Interviewer: The starting design is an antibody Fv against an anti-sigma factor antagonist from Leptospira.

Target sequence: MNEDKIGIRSEEIGNKMIVHVQGNLDVHNTHKIEKDLLTLVSSSGKSVIFNLSEVPFISSAGLRLLVTTLRHCQEQKISIAICGLQPAVEKVFDIIGMQQLFTIYPDLDAALK

Starting design: VH: QVQLVQSGAEVKKPGASVKVSCKASGYTFTRYIINWVRQATGQGLEWMGWIYISKGDTGYAQKFQGRVTMTRNTSISTAYMELSSLRSEDTAVYYCARPLDLLHYDALGYWGQGTTVTVSS VL: QSVLTQPPSVSAAPGQKVTISCSGSSSNIGSNDVSWYQQLPGTAPKLLIYDNNERPSGIPDRFSGSKSGTSATLGITGLQTGDEADYYCGTGDASPALAQVFGGGTKLTVL

How does it sit?

Designer: The structures and outcomes here all come from computed interfaces, not measurements. Numbering is sequential along each chain.

The heavy chain's CDR-H3 loop lies against target Ser60, Leu63, Arg64, Val67 and Ile96, while its CDR-H2 meets a helix carrying target Lys91, Asp94 and Ile95. Light Asp33 and Asp51 form salt bridges with target Arg64, and the light chain also reaches target Val27, Phe57 and Val92.

Interviewer: What does heavy Asp57Glu do?

Designer: This CDR-H2 aspartate sits near the like charge of target Asp94. The mutant ranks about level with the start and is not kept. Glutamate reaches a salt bridge with target Lys91 but stays near Asp94, and heavy Trp50 loses its packing against that lysine, so gain and loss may cancel.

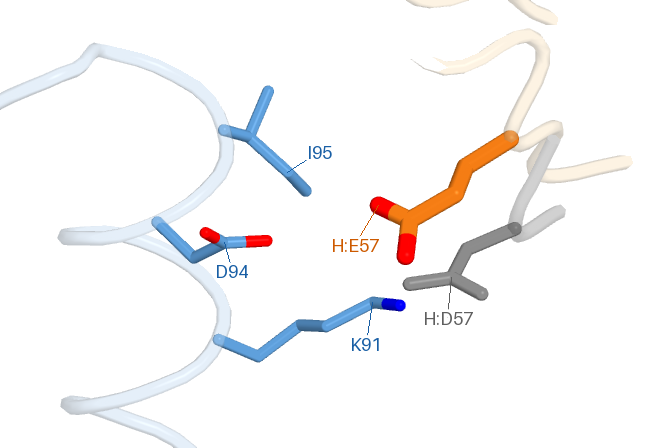
Heavy Asp57Glu, with the old side chain gray, the new one orange, and target Lys91, Asp94 and Ile95 blue. Here and below, any dashes link polar atoms that lie close in one sampled model; only those that persist from model to model count as bonds in the text.

Interviewer: And heavy Leu103Ser?

Designer: This CDR-H3 leucine rests against target Arg64 and Val67, and its backbone hydrogen-bonds to that arginine. Serine is computed to be strongly unfavorable. No reliable placement emerges, so new contacts are unknown, but a small polar side chain probably cannot cover this helix surface.

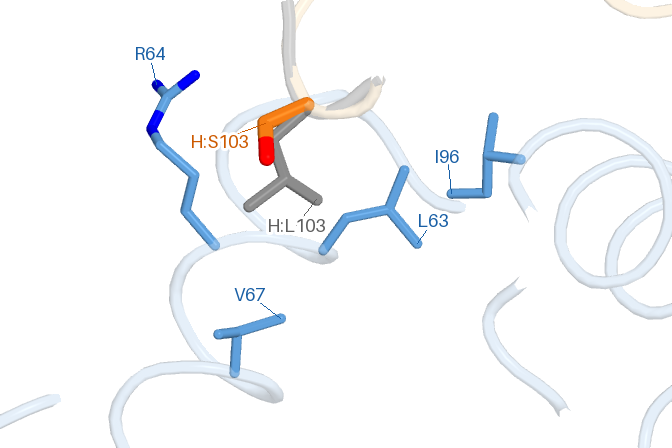
Heavy Leu103Ser beside target Leu63, Arg64, Val67 and Ile96.

Interviewer: What about heavy Tyr52Ile/light Ser31Phe?

Designer: Heavy Tyr52, in CDR-H2, touches target Ile95 and hydrogen-bonds to the backbone of target Asp94. Light Ser31, in CDR-L1, shares a backbone hydrogen bond with target Val27. The ranking hardly moves, and the start stays. Isoleucine still touches Ile95 and phenylalanine meets target Asp26 and Phe57, but both hydrogen bonds disappear. Added packing may offset them.

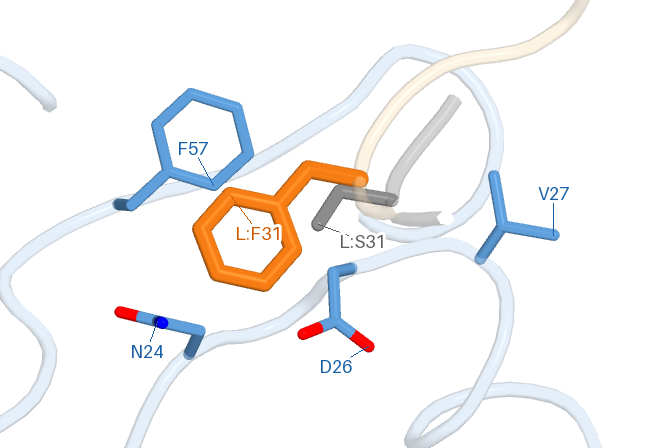
Light Ser31Phe with target Asn24, Asp26, Val27 and Phe57.

Interviewer: How does heavy Trp50Asp/light Ser31His fare?

Designer: Heavy Trp50, in CDR-H2, leans on target Lys91 and Ile95, and light Ser31 has its backbone bond to target Val27. This pair ranks worse. Histidine keeps that bond, adds one to target Asp26 and touches target Phe57, whereas aspartate finds no lasting contact. Losing the broad tryptophan ring is the likelier cause, though neither mutation is isolated.

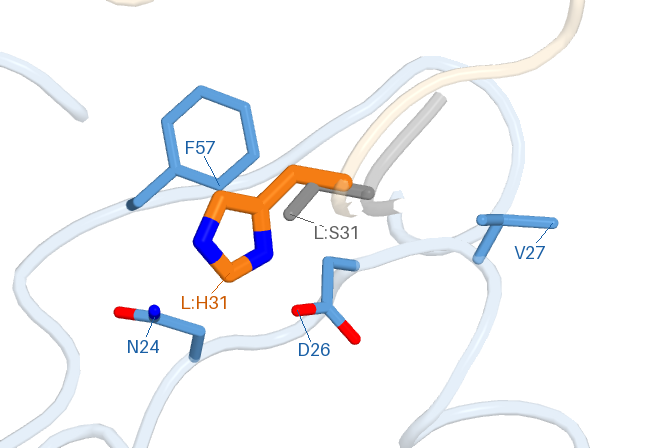
Light Ser31His with target Asn24, Asp26, Val27 and Phe57.

Interviewer: What happens with light Asp51Glu?

Designer: The aspartate, in CDR-L2, forms a salt bridge with target Arg64. The mutation is expected to enhance affinity, and this mutant becomes the running best. Glutamate retains the bridge and also packs against the arginine, while light Asp33 gains a hydrogen bond to target Ser60. The extra methylene plausibly lets the same charge fit more snugly.

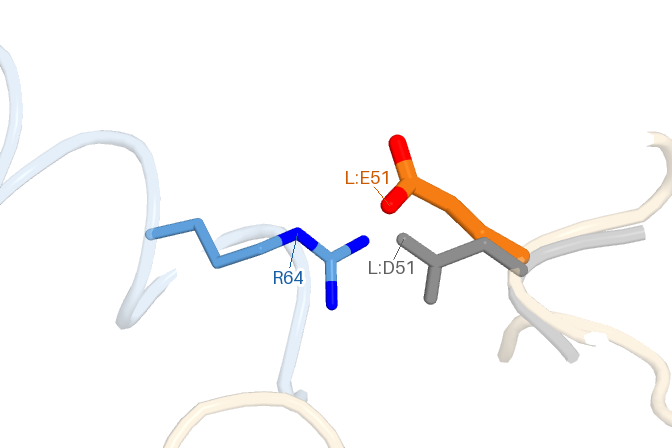
Light Asp51Glu next to target Arg64.

Interviewer: And heavy Tyr52Arg on that background?

Designer: Here the tyrosine simply lies against target Ile95. The mutant ranks far better and is carried forward. Arginine packs along target Asp94 and Ile95, forming a salt bridge to that aspartate and a hydrogen bond to its backbone. A long, positive side chain seems to suit an acid beside a hydrophobic residue, even with target Lys91 nearby.

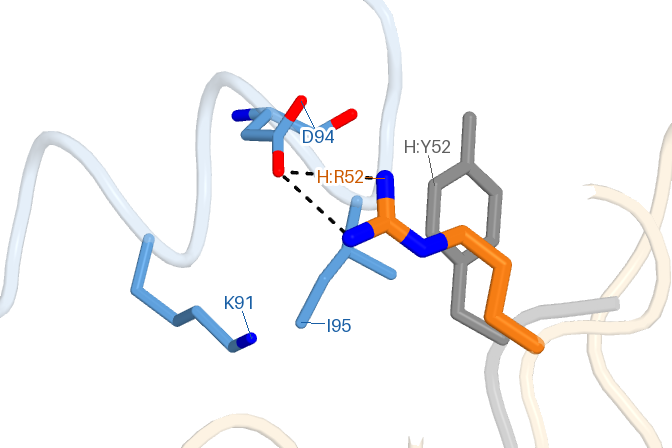
Heavy Tyr52Arg with target Lys91, Asp94 and Ile95.

Interviewer: What does heavy Tyr105Val change?

Designer: This CDR-H3 tyrosine spans target Ser60 and Ile96, hydrogen-bonding to the serine's backbone. Valine is computed to be unfavorable and is dropped. Only the Ile96 contact survives, presumably because valine is too short to reach both and its side chain cannot hydrogen-bond.

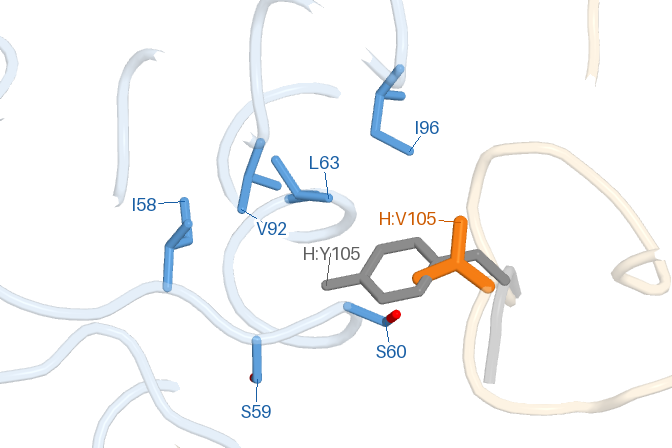
Heavy Tyr105Val among target Ile58, Ser60, Leu63, Val92 and Ile96.

Interviewer: How about light Asp33Lys?

Designer: This CDR-L1 aspartate hydrogen-bonds to target Ser60 and pairs with target Arg64. Reversing its charge is expected to reduce affinity. Lysine touches the arginine but makes neither bond. The pose also shifts, and heavy Arg52 and Lys55 lose their salt bridges to target Asp94, suggesting that local repulsion can unsettle distant contacts.

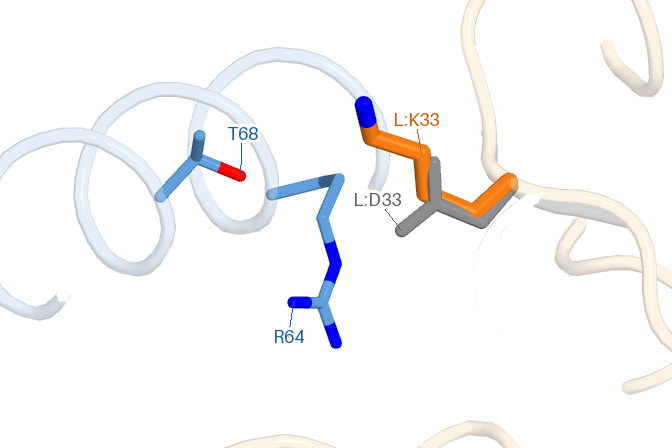
Light Asp33Lys near target Arg64 and Thr68, with the old binder laid onto the new pose.

Interviewer: What of heavy Arg52Asn/light Asp33Glu?

Designer: The arginine engages target Asp94 and Ile95, and the aspartate target Ser60 and Arg64. The mutant ranks worse than the running best. Asparagine only grazes its neighbors. Glutamate keeps the salt bridge and touches target Val27, but gives up the Ser60 hydrogen bond. Either loss could contribute.

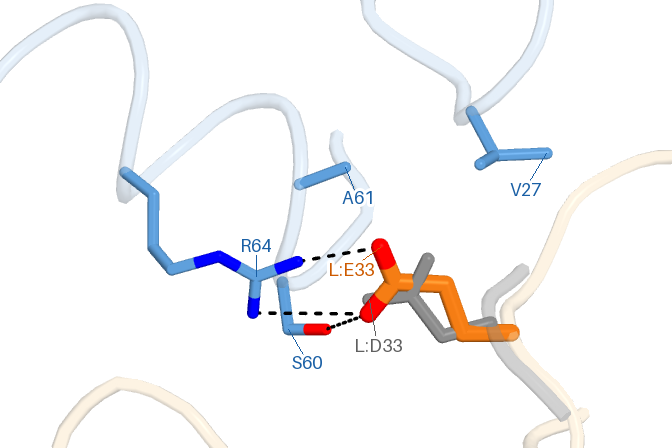
Light Asp33Glu with target Val27, Ser60, Ala61 and Arg64.

Interviewer: And light Gly30Glu/Asp33Leu?

Designer: The CDR-L1 glycine just brushes target Val27 and His28, while the aspartate holds target Ser60 and Arg64. Together the mutations are computed to be highly unfavorable. Glutamate remains peripheral, and leucine trades both polar bonds for packing against target Val27, Ser60 and Ala61. That trade probably costs most, although the pair leaves the blame uncertain.

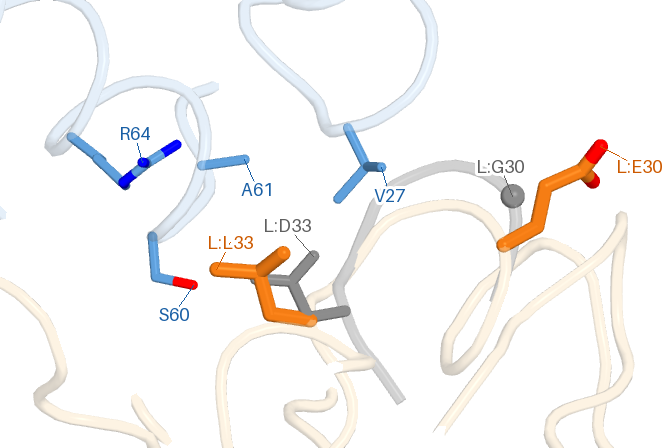
Light Gly30Glu/Asp33Leu with target Val27, Ser60, Ala61 and Arg64.

Interviewer: Where does heavy His104Arg/light Ser31Pro land?

Designer: The CDR-H3 histidine rests on target Arg64. The serine has its backbone bond to target Val27 and here also touches target Phe57. This mutant ranks better and becomes the running best. Both replacements preserve those contacts, though arginine brings like charges together. Heavy Leu102 now meets target Ile96, and heavy Leu103 reaches target Leu63. Proline may stiffen its loop, or CDR-H3 may settle more closely, but neither mutation alone can be credited.

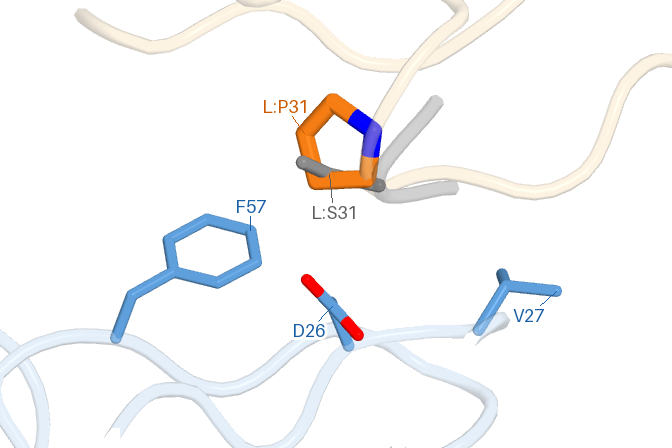
Light Ser31Pro beside target Asp26, Val27 and Phe57.

Interviewer: What comes of heavy Leu103Phe?

Designer: The leucine now contacts target Leu63, Arg64 and Val67, with its backbone bond to the arginine. Phenylalanine is expected to reduce affinity sharply. It still touches Arg64 and Val67 but loses Leu63 and the hydrogen bond, and heavy Leu102 leaves target Ile96. Taken with serine, this suggests that shape matters as well as hydrophobicity.

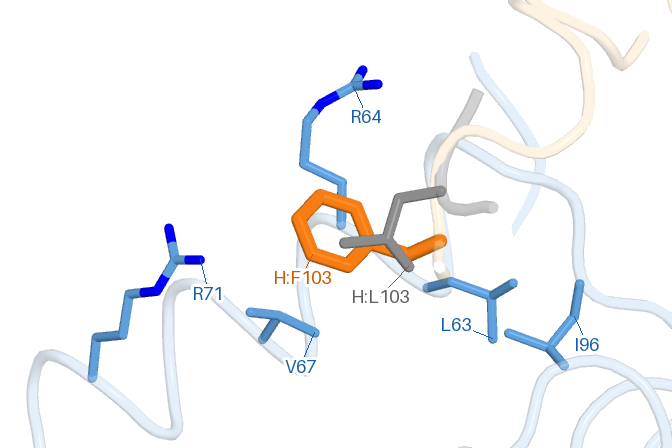
Heavy Leu103Phe among target Leu63, Arg64, Val67, Arg71 and Ile96.

Interviewer: And heavy Lys55His?

Designer: This CDR-H2 lysine forms a salt bridge with target Asp94. The mutation is computed to be roughly neutral, so lysine stays. Histidine has no consistent partner on the target. Perhaps the bridge is dispensable because heavy Arg52 already pairs with the same acid.

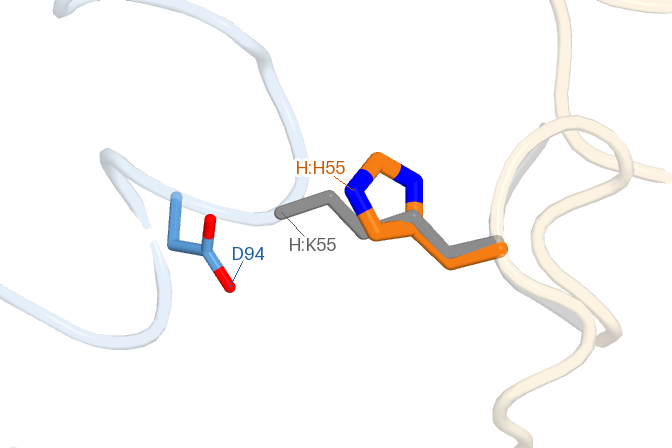
Heavy Lys55His near target Asp94.

Interviewer: How does heavy Arg52Tyr/Tyr105His compare?

Designer: The arginine bonds to target Asp94 and packs along it and target Ile95, while the tyrosine lies against target Ser60 and Ile96. The mutant ranks far worse. The restored heavy Tyr52 keeps only Ile95. Heavy His105 touches Ile96 and hydrogen-bonds to Ser60, but light Asp33 loses its own bond to that serine. Undoing the earlier arginine gain likely hurts, and the histidine's share is unknown.

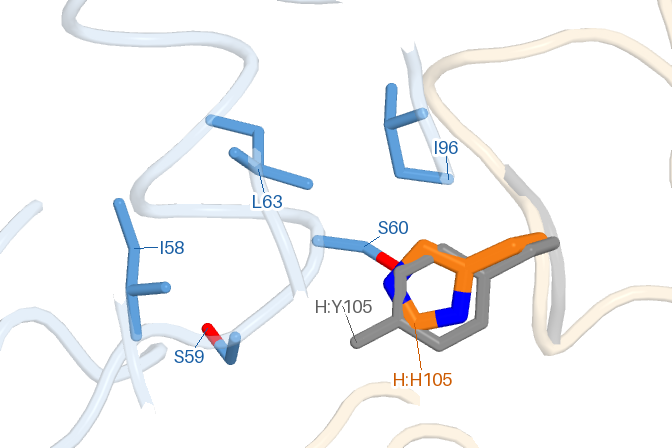
Heavy Tyr105His among target Ile58, Ser59, Ser60, Leu63 and Ile96.

Interviewer: Which design is best overall?

Designer: The one carrying heavy Tyr52Arg/His104Arg and light Ser31Pro/Asp51Glu. It ranks far better than the start, and its interface is predicted with confidence.

Final design: VH: QVQLVQSGAEVKKPGASVKVSCKASGYTFTRYIINWVRQATGQGLEWMGWIRISKGDTGYAQKFQGRVTMTRNTSISTAYMELSSLRSEDTAVYYCARPLDLLRYDALGYWGQGTTVTVSS VL: QSVLTQPPSVSAAPGQKVTISCSGSSSNIGPNDVSWYQQLPGTAPKLLIYENNERPSGIPDRFSGSKSGTSATLGITGLQTGDEADYYCGTGDASPALAQVFGGGTKLTVL

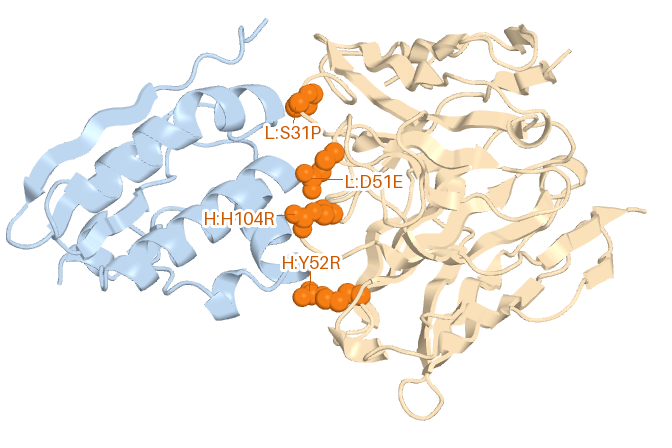
The whole final complex, with the target pale blue, the binder pale orange and side chains that differ from the start as orange spheres.

Interviewer: So what does this target want from a binder?

Designer: The predictions favor opposite charges at two sites, with close packing between them. Target Asp94 suits arginine at heavy 52. Target Arg64 suits glutamate at light 51 and aspartate at light 33, which also hydrogen-bonds to target Ser60. Leucine is favored at heavy 103 against target Leu63, Arg64 and Val67, and tyrosine at heavy 105 across target Ser60 and Ile96. Paired mutations give more tentative support to tryptophan at heavy 50, and to arginine at heavy 104 together with proline at light 31. Heavy 55 and 57 tolerate the replacements tried.

The predictions argue against a positive charge at light 33 and probably a hydrophobic residue there, a small polar or bulky aromatic one at heavy 103, and a short one at heavy 105.